Designing a minibinder against RuvA

The surface this binder covers on RuvA, a Holliday junction branch migration protein from Alphaproteobacteria, is a set of largely hydrophobic β-strands, two turns and the start of the chain.

Target sequence: MIAQLSGRLVSADLTNLILDVQGVGYLIHATGRTLAQIGQPGDMVTLVTELLVREDSLTLYGFKDTAEQAAFRMLQTVQGVGAKAALSILTTLPADELSQAILAGDKAMVSRADGIGPKLAQRIINELAHKLPASLNTGPAPFDLASAGGLEGCG

Starting binder, 91 residues: EEVRLFLEDYEIKKDGNYLSIRFTLPSADDVSLETIARHAQDIYESVREKVSSSLIVVLIVRVERPYGEREIIISNGRVRYRVRRRRRRSQ

Predicted structure:
Amino acid sequence: MIAQLSGRLVSADLTNLILDVQGVGYLIHATGRTLAQIGQPGDMVTLVTELLVREDSLTLYGFKDTAEQAAFRMLQTVQGVGAKAALSILTTLPADELSQAILAGDKAMVSRADGIGPKLAQRIINELAHKLPASLNTGPAPFDLASAGGLEGCG
Amino acid sequence: EEVRLFLEDYEIKKDGNYLSIRFTLPSADDVSLETIARHAQDIYESVREKVSSSLIVVLIVRVERPYGEREIIISNGRVRYRVRRRRRRSQ
């Protein structure tokens, strides 16, 4: 199971990075915030990862921590919010600021994200305000450390 | 650098109860087939966990080598290796 990857950063651009894990390259999509903080080529990088499987695609997403991953998952529960939109929102608002905007009903803050208009921003707030009883750190599931702390598949 | 994009250069197809995933890796002579198979097996298991148990998942990695193509085939949790037909002068 690919839940975390550690490797040498090969390159990063505005939407994805390439991580060299024991000679095998992984193309990983990430938030612009994570990409901006990822470091330089040659640096060792560890990312929390999630594989999205569709009938016609396999896409690997990487996050700086489990809070970012949880927010990514939570956003996609909203109709009209896919992976690209979720990354856009999290590029604009860190997970904790996103939680604050949702709880405050601040659709202007949410709509700052590229591709997120006022109508979708309001839907995000309406649907997620009832799903944030505490914080994103207590969301769907904590980061799984049982076997994935040293994910065998990363080598 | 011989780093290759593993999850970007692939074909995926669902046909009835079969889900086939085919990766094609360029030449990576400094990376053993066993290392590639270990990564492929982790991908296989991640896909297995995210799709219906009624699907038969077949994951194939085609690796270009100096002496011809090699295949790593993962199905039913088993790893198999095959040599593909050689082409004219590899290079």
């Amino acid at each position: 199971m690919i839940a975390q990857l550690s490797g040498r950063l090969v390159s990063a651009d505005l939407t994805n990075l390439i991580l060299d894990v024991q000679g095998v390259g992984y193309l990983i999509h990430a938030t612009g915030r994570t990409l901006a903080q990822i470091g330089q080529p040659g640096d060792m990088v560890t990312l929390v990862t999630e594989l999205l499987v569709r009938e016609d695609s396999l896409t690997l997403y990487g996050f700086k921590d489990t809070a970012e991953q949880a927010a990514f998952r939570m956003l996609q529960t909203v109709q009209g919010v896919g992976a690209k939109a979720a990354l856009s929102i999290l590029t604009t608002l860190p997970a904790d600021e996103l939680s604050q905007a949702i709880l405050a009903g601040d659709k202007a803050m949410v709509s700052r994200a590229d591709g997120i208009g006022p109508k979708l921003a309001q839907r995000i707030i309406n649907e997620l305000a009832h799903k944030l009883p505490a914080s994103l750190n207590t969301g769907p599931a904590p980061f799984d450390l049982a076997s994935a702390g040293g994910l065998e598949g990363c080598g | 650098e011989e780093v290759r994009l593993f999850l970007e250069d692939y074909e995926i197809k669902k046909d009835g109860n079969y889900l086939s995933i085919r990766f094609t890796l360029p030449s990576a002579d400094d990376v053993s087939l066993e290392t590639i198979a270990r990564h492929a097996q982790d991908i296989y298991e991640s896909v297995r966990e995210k799709v219906s148990s009624s699907l038969i998942v077949v994951l194939i990695v085609r690796v270009e080598r100096p002496y011809g193509e090699r295949e790593i085939i993962i199905s039913n949790g088993r790893v198999r290796y095959r040599v593909r037909r050689r082409r004219r002068r590899s290079q």

Initially, the binder's N-terminal loop runs along target Gly25 to Leu27, its first strand meets the turn at target Glu55 and Asp56, and its first helix lies across target Ile2, Val24 and Val53. All structures and binding changes here are computational predictions, not laboratory observations. Each variant mutates the baseline, the best binder so far, and is compared with it.

1. V3R/Y10K/I12N is inferior to the starting design by the score. Binder Tyr10 packs on target Ser57 and Leu58 and hydrogen-bonds to the Leu58 backbone, whereas lysine only grazes Ser57. Asn12 loses isoleucine's hold on the neighboring turn, and Arg3 trades packing for a backbone bond. The polar replacements probably give up too much buried surface.

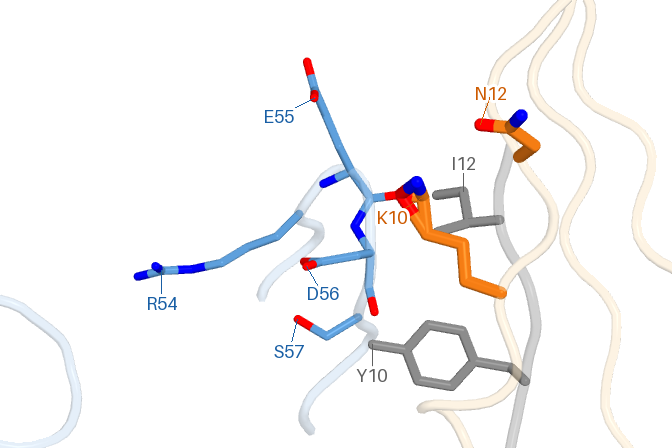
I12N and Y10K near target Arg54 to Ser57, with the old binder overlaid on the new pose, old side chains gray, new ones orange and target residues blue. Here and below, any dashes link polar atoms that lie close in one sampled model; the text goes by what most predictions agree on, which may be fewer bonds.

2. E8Q/D42E/V47Y/E49K is far inferior by the score. Gln8 gains packing on target Leu27 and Tyr47 adds Leu58 to its Val53 contact, but Lys49 slips off target Met1, and the binder's first strand loses packing on target Glu55. Tyrosine may be too bulky here, though the contacts do not explain so large a drop.

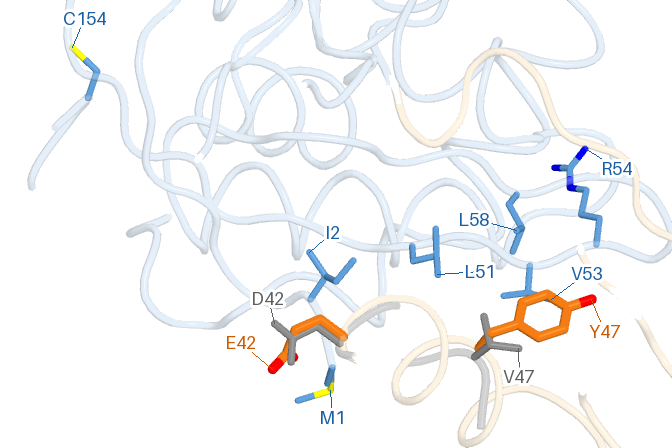
V47Y and D42E with target Met1, Ile2, Leu51, Val53 and Leu58.

3. E2P/Y10F/S20T leaves the score about unchanged. Phe10 keeps the packing on target Ser57 and Leu58 without tyrosine's hydrogen bond, suggesting that the ring matters more than the hydroxyl. Binder positions 2 and 20 make no lasting contact before or after.

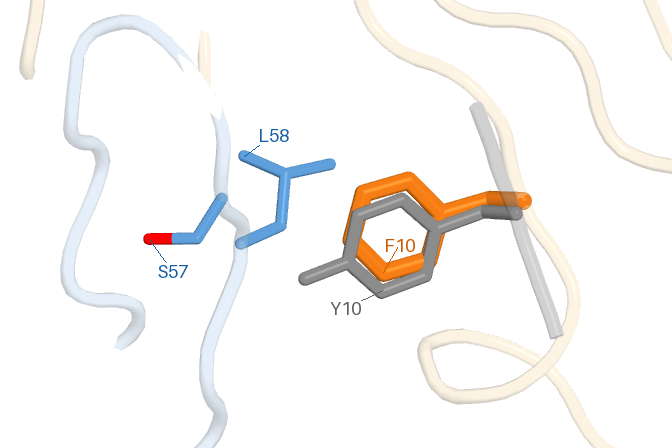
Y10F beside target Ser57 and Leu58.

4. With L5R/I36A/H39L, the score is far inferior, and no reliable pose emerges. In the baseline, binder Leu5 covers target Ile18 and Leu27, while His39 both packs and hydrogen-bonds at target Val21 and Tyr26. Charging the first site or stripping polar groups from the second could each be costly.

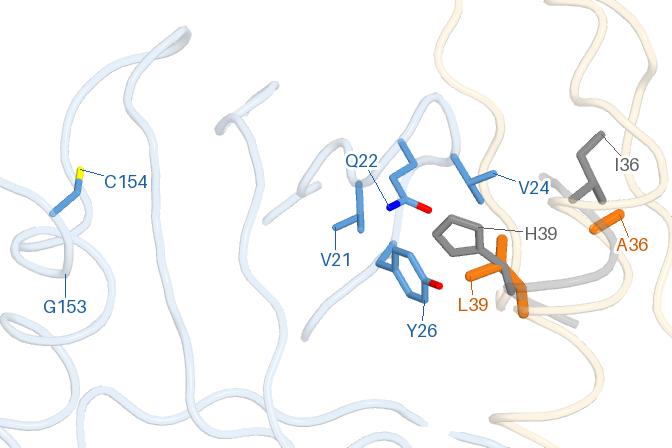
H39L and I36A with target Val21, Gln22, Val24 and Tyr26.

5. R4I/I43V/K50I scores about level with the baseline. Ile4 adds packing on target Val24, Ile50 reaches Leu51 as well as Val53, and Val43 still touches Ile2. These gains may be offset by the binder's lost contacts with target Glu55.

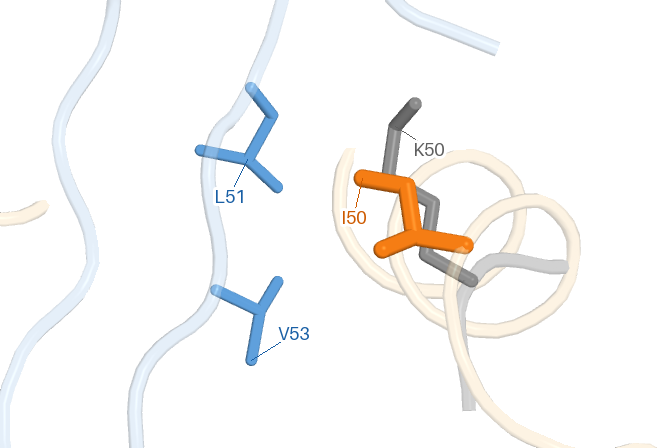
K50I beside target Leu51 and Val53.

6. By the score, I12Y/S46F/V51L is far inferior. Tyr12 spreads across target Arg54 to Leu58, but Phe46 gives up serine's hydrogen bond to the target Ile2 backbone, packing on Met1 and Leu51 instead. Binder Ile43 also leaves Ile2, so the larger side chains may disturb how the helix sits.

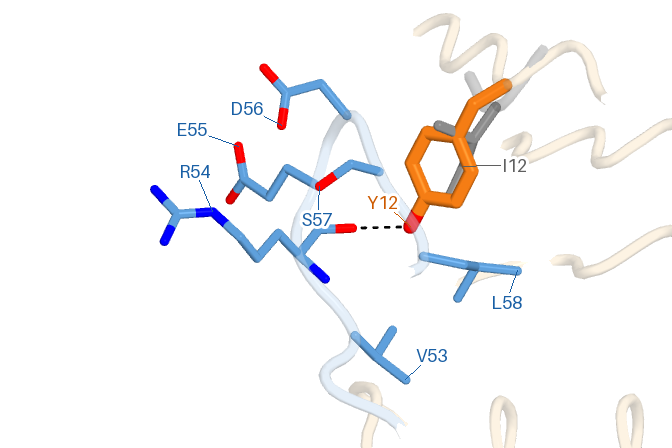
I12Y along target Val53 to Leu58.

7. R4F/K13R/S46V/K50N comes out inferior by the score. Val46 packs on target Met1, Ile2 and Leu51 but cannot supply serine's side-chain hydrogen bond, and binder Ile43 again loses Ile2. Phe4 and Asn50 keep the existing contacts, making the changes around Ile2 a plausible cause.

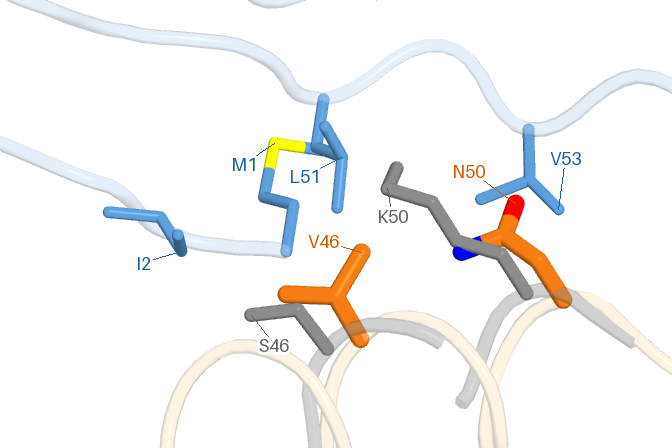
S46V and K50N with target Met1, Ile2, Leu51 and Val53.

8. E2Y/F6L/I43L is superior by the score and becomes the baseline. Where glutamate had no stable contact, Tyr2 packs on target Val10, Ile18 and Gly25. Leu6 moves from target Val24 to Tyr26 and Leu60, and Leu43 adds Leu51 to its Ile2 contact. All three cover hydrophobic surface, so any could contribute. Binder Lys14 loses its salt bridge to target Glu55, which therefore seems dispensable.

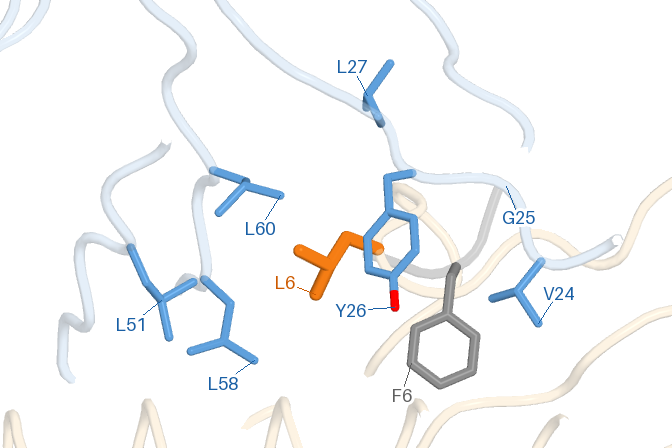
F6L with target Val24 to Leu27, Leu51, Leu58 and Leu60.

9. L19I/L43E/V47T is far inferior by the score and yields no dependable pose. Binder Leu43 had rested on target Ile2 and Leu51, with Val47 near Val53 and Leu58. Burying a charge and a hydroxyl against these nonpolar side chains is probably unfavorable.

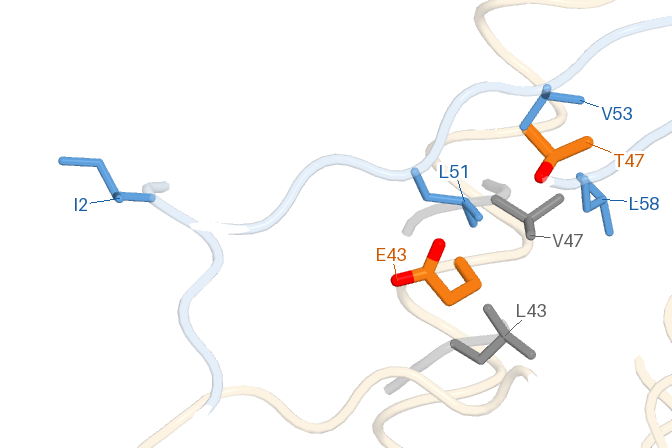
L43E and V47T with target Ile2, Leu51, Val53 and Leu58.

10. The score for V3H/K14N/V31N/H39Y is far inferior. Tyr39 retains histidine's packing but loses its hydrogen bond to target Tyr26. Asn31 abandons valine's contact with target Gly23, and His3 drops a backbone bond to the same glycine. The binder's fit around this turn appears to suffer.

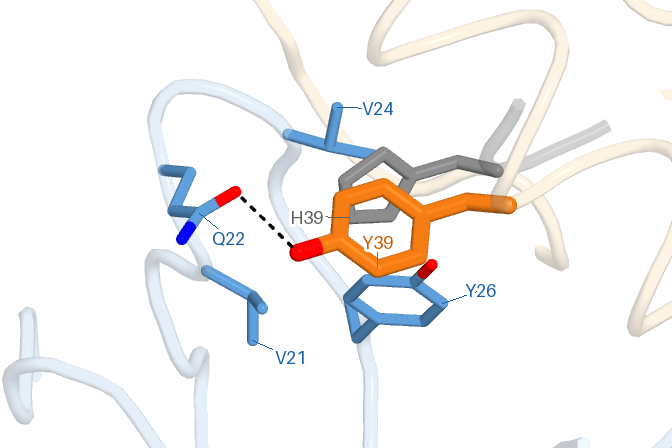
H39Y beside target Val21, Gln22, Val24 and Tyr26.

11. L5Y/L6I/I12W/K14S proves inferior by the score. Trp12 adds a contact with target Glu55, but Tyr5 and Ile6 only brush Gly25. The two binder leucines had packed on target Val24, Tyr26 and Leu60, and their loss, along with backbone bonds to Gly25, likely outweighs the gain.

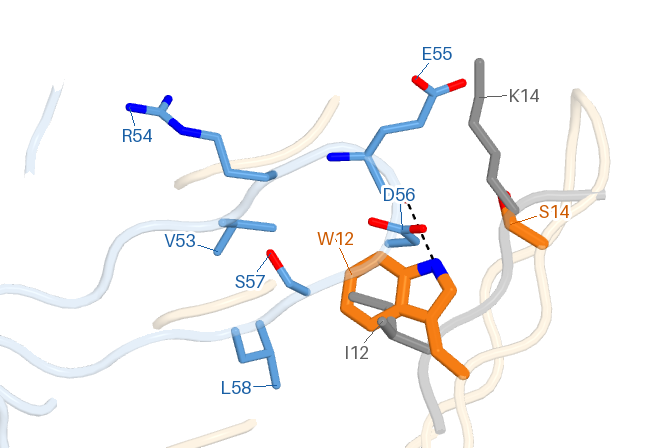
I12W and K14S near target Val53 to Leu58.

12. L6V/Y10L/R48K is inferior by the score. Val6 no longer reaches target Tyr26 and Leu60, while Leu10 keeps Leu58 packing but loses Ser57 and the hydrogen bond. Like Ile6, Val6 branches next to the backbone, a shape that may suit this site less well than leucine's.

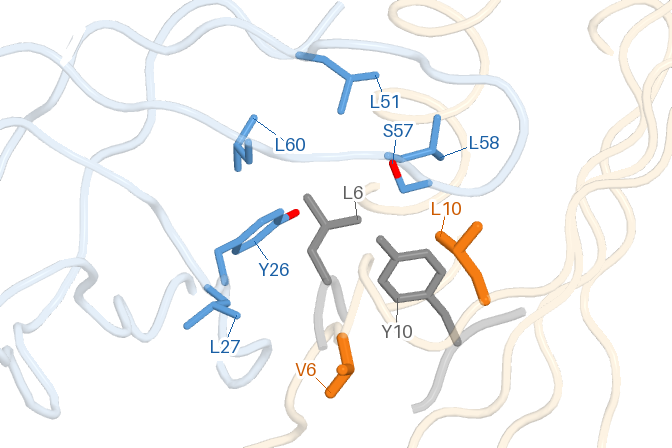
L6V and Y10L with target Tyr26, Leu51, Ser57, Leu58 and Leu60.

13. For L5I/I12Y/K14G, the score is far inferior. Ile5 preserves leucine's contacts, but Tyr12 touches only target Glu55, where isoleucine covered Asp56, Ser57 and Leu58. Glycine at position 14 may also loosen the binder's strand.

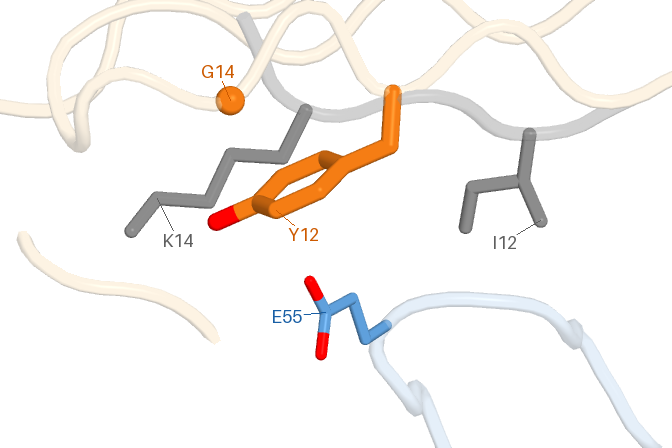
I12Y and K14G near target Glu55, with the old binder overlaid on the new pose.

14. Y2S/I12G/H39F is far inferior by the score, with no credible pose. It removes the binder's ring from target Val10 and Ile18, its side chain from Asp56 to Leu58, and its hydrogen bonds to Gln22 and Tyr26. With three sites changed, the blame cannot be assigned.

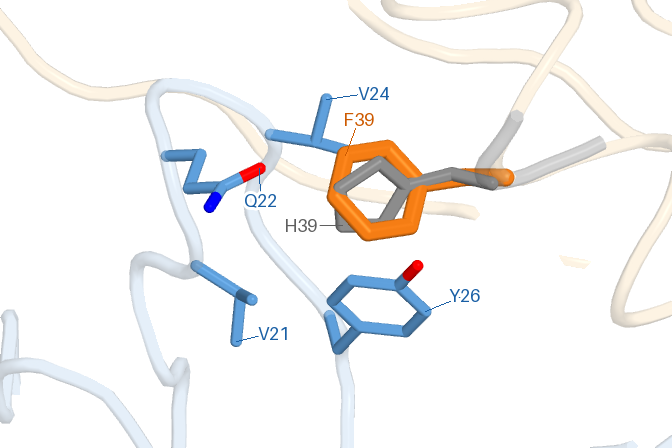
H39F with target Val21, Gln22, Val24 and Tyr26.

15. V3S/R4N/L5F makes little difference to the score. Ser3 loses its backbone bonds to target Gly23 and Gly25, but Asn4 bonds to both. Phe5 packs on target Ile18 and Gly25 in place of Val24. The loop seems able to exchange one pairing for another.

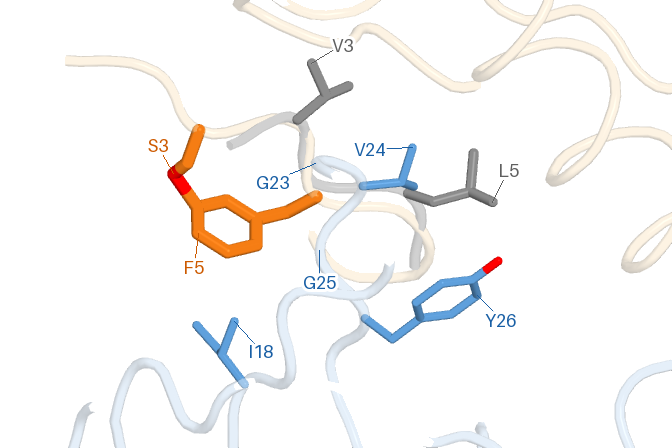
L5F and V3S with target Ile18 and Gly23 to Tyr26.

16. K13R/D42N/E45F/S46R roughly matches the baseline's score. Arg46 replaces serine's hydrogen bond to target Ile2 with bonds to Thr49, and the other three new side chains make no lasting contact. Unlike phenylalanine or valine, arginine keeps position 46 hydrogen-bonded, which may be why it is tolerated.

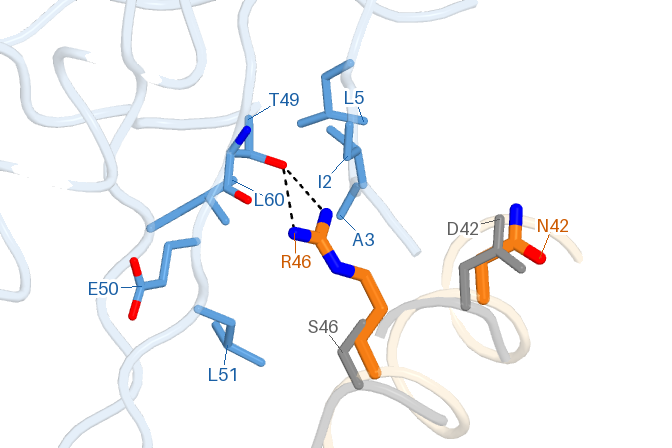
S46R and D42N with target Ile2, Thr49, Glu50 and Leu51.

17. By the score, V3A/R4I/L7G/Y67S is superior, and all four mutations carry forward. Ala3 keeps the backbone bonds to target Gly23 and Gly25, and Ile4 packs on Gly25, which arginine only skimmed. Gly7 hardly touches the target, but its flexibility may help binder Leu6 form a new backbone bond with target Leu27. Position 67 stays off the interface, and no mutation can be credited alone.

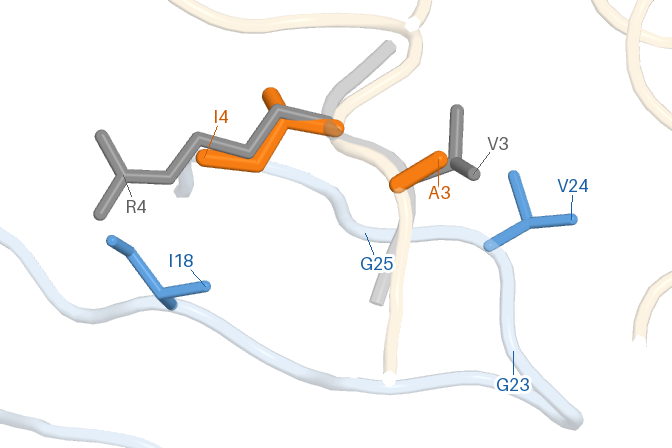
V3A and R4I with target Ile18 and Gly23 to Gly25.

18. L5A/L6R/E8S is far inferior by the score, and the pose moves. Ala5 loses target Val24, Ser8 loses Leu27, and Arg6 lies on Ile18, giving up leucine's backbone bonds and its packing on Leu58 and Leu60. Binder Tyr2 is dislodged too, suggesting that the two leucines help position the whole loop.

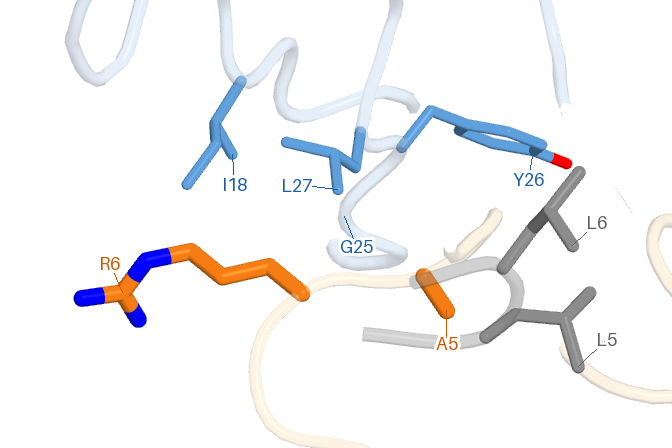
L6R and L5A with target Ile18 and Gly25 to Leu27, with the old binder overlaid on the new pose.

The best design is variant 17, carrying E2Y/V3A/R4I/F6L/L7G/I43L/Y67S. It is far superior to the start by the score, and its interface is predicted with confidence.

Final binder: EYAILLGEDYEIKKDGNYLSIRFTLPSADDVSLETIARHAQDLYESVREKVSSSLIVVLIVRVERPSGEREIIISNGRVRYRVRRRRRRSQ

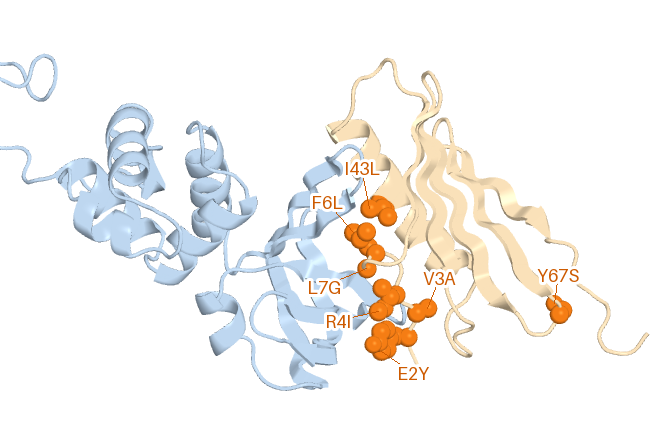
The final complex, with the target pale blue, the binder pale orange and side chains that differ from the start as orange spheres.

The predictions favor a binder whose N-terminal loop pairs, backbone to backbone, with target Gly23, Gly25 and Leu27. Along that loop they favor tyrosine at position 2 over target Val10, a sizable hydrophobic residue at 5, and leucine at 6 against Leu58 and Leu60. An aromatic ring at binder position 10 and isoleucine at 12 cover target Asp56 to Leu58.

On the helix, the predictions favor histidine at 39 against target Val21, Val24 and Tyr26, aliphatic side chains at 43 and 47 over Ile2, Leu51 and Leu58, and a hydrogen-bonding residue at 46. They argue against charges at binder positions 5, 6 and 43, β-branching at 6, large rings at 12, 46 and 47, and any tested replacement of His39. Because mutations always come in groups here, each preference remains an inference.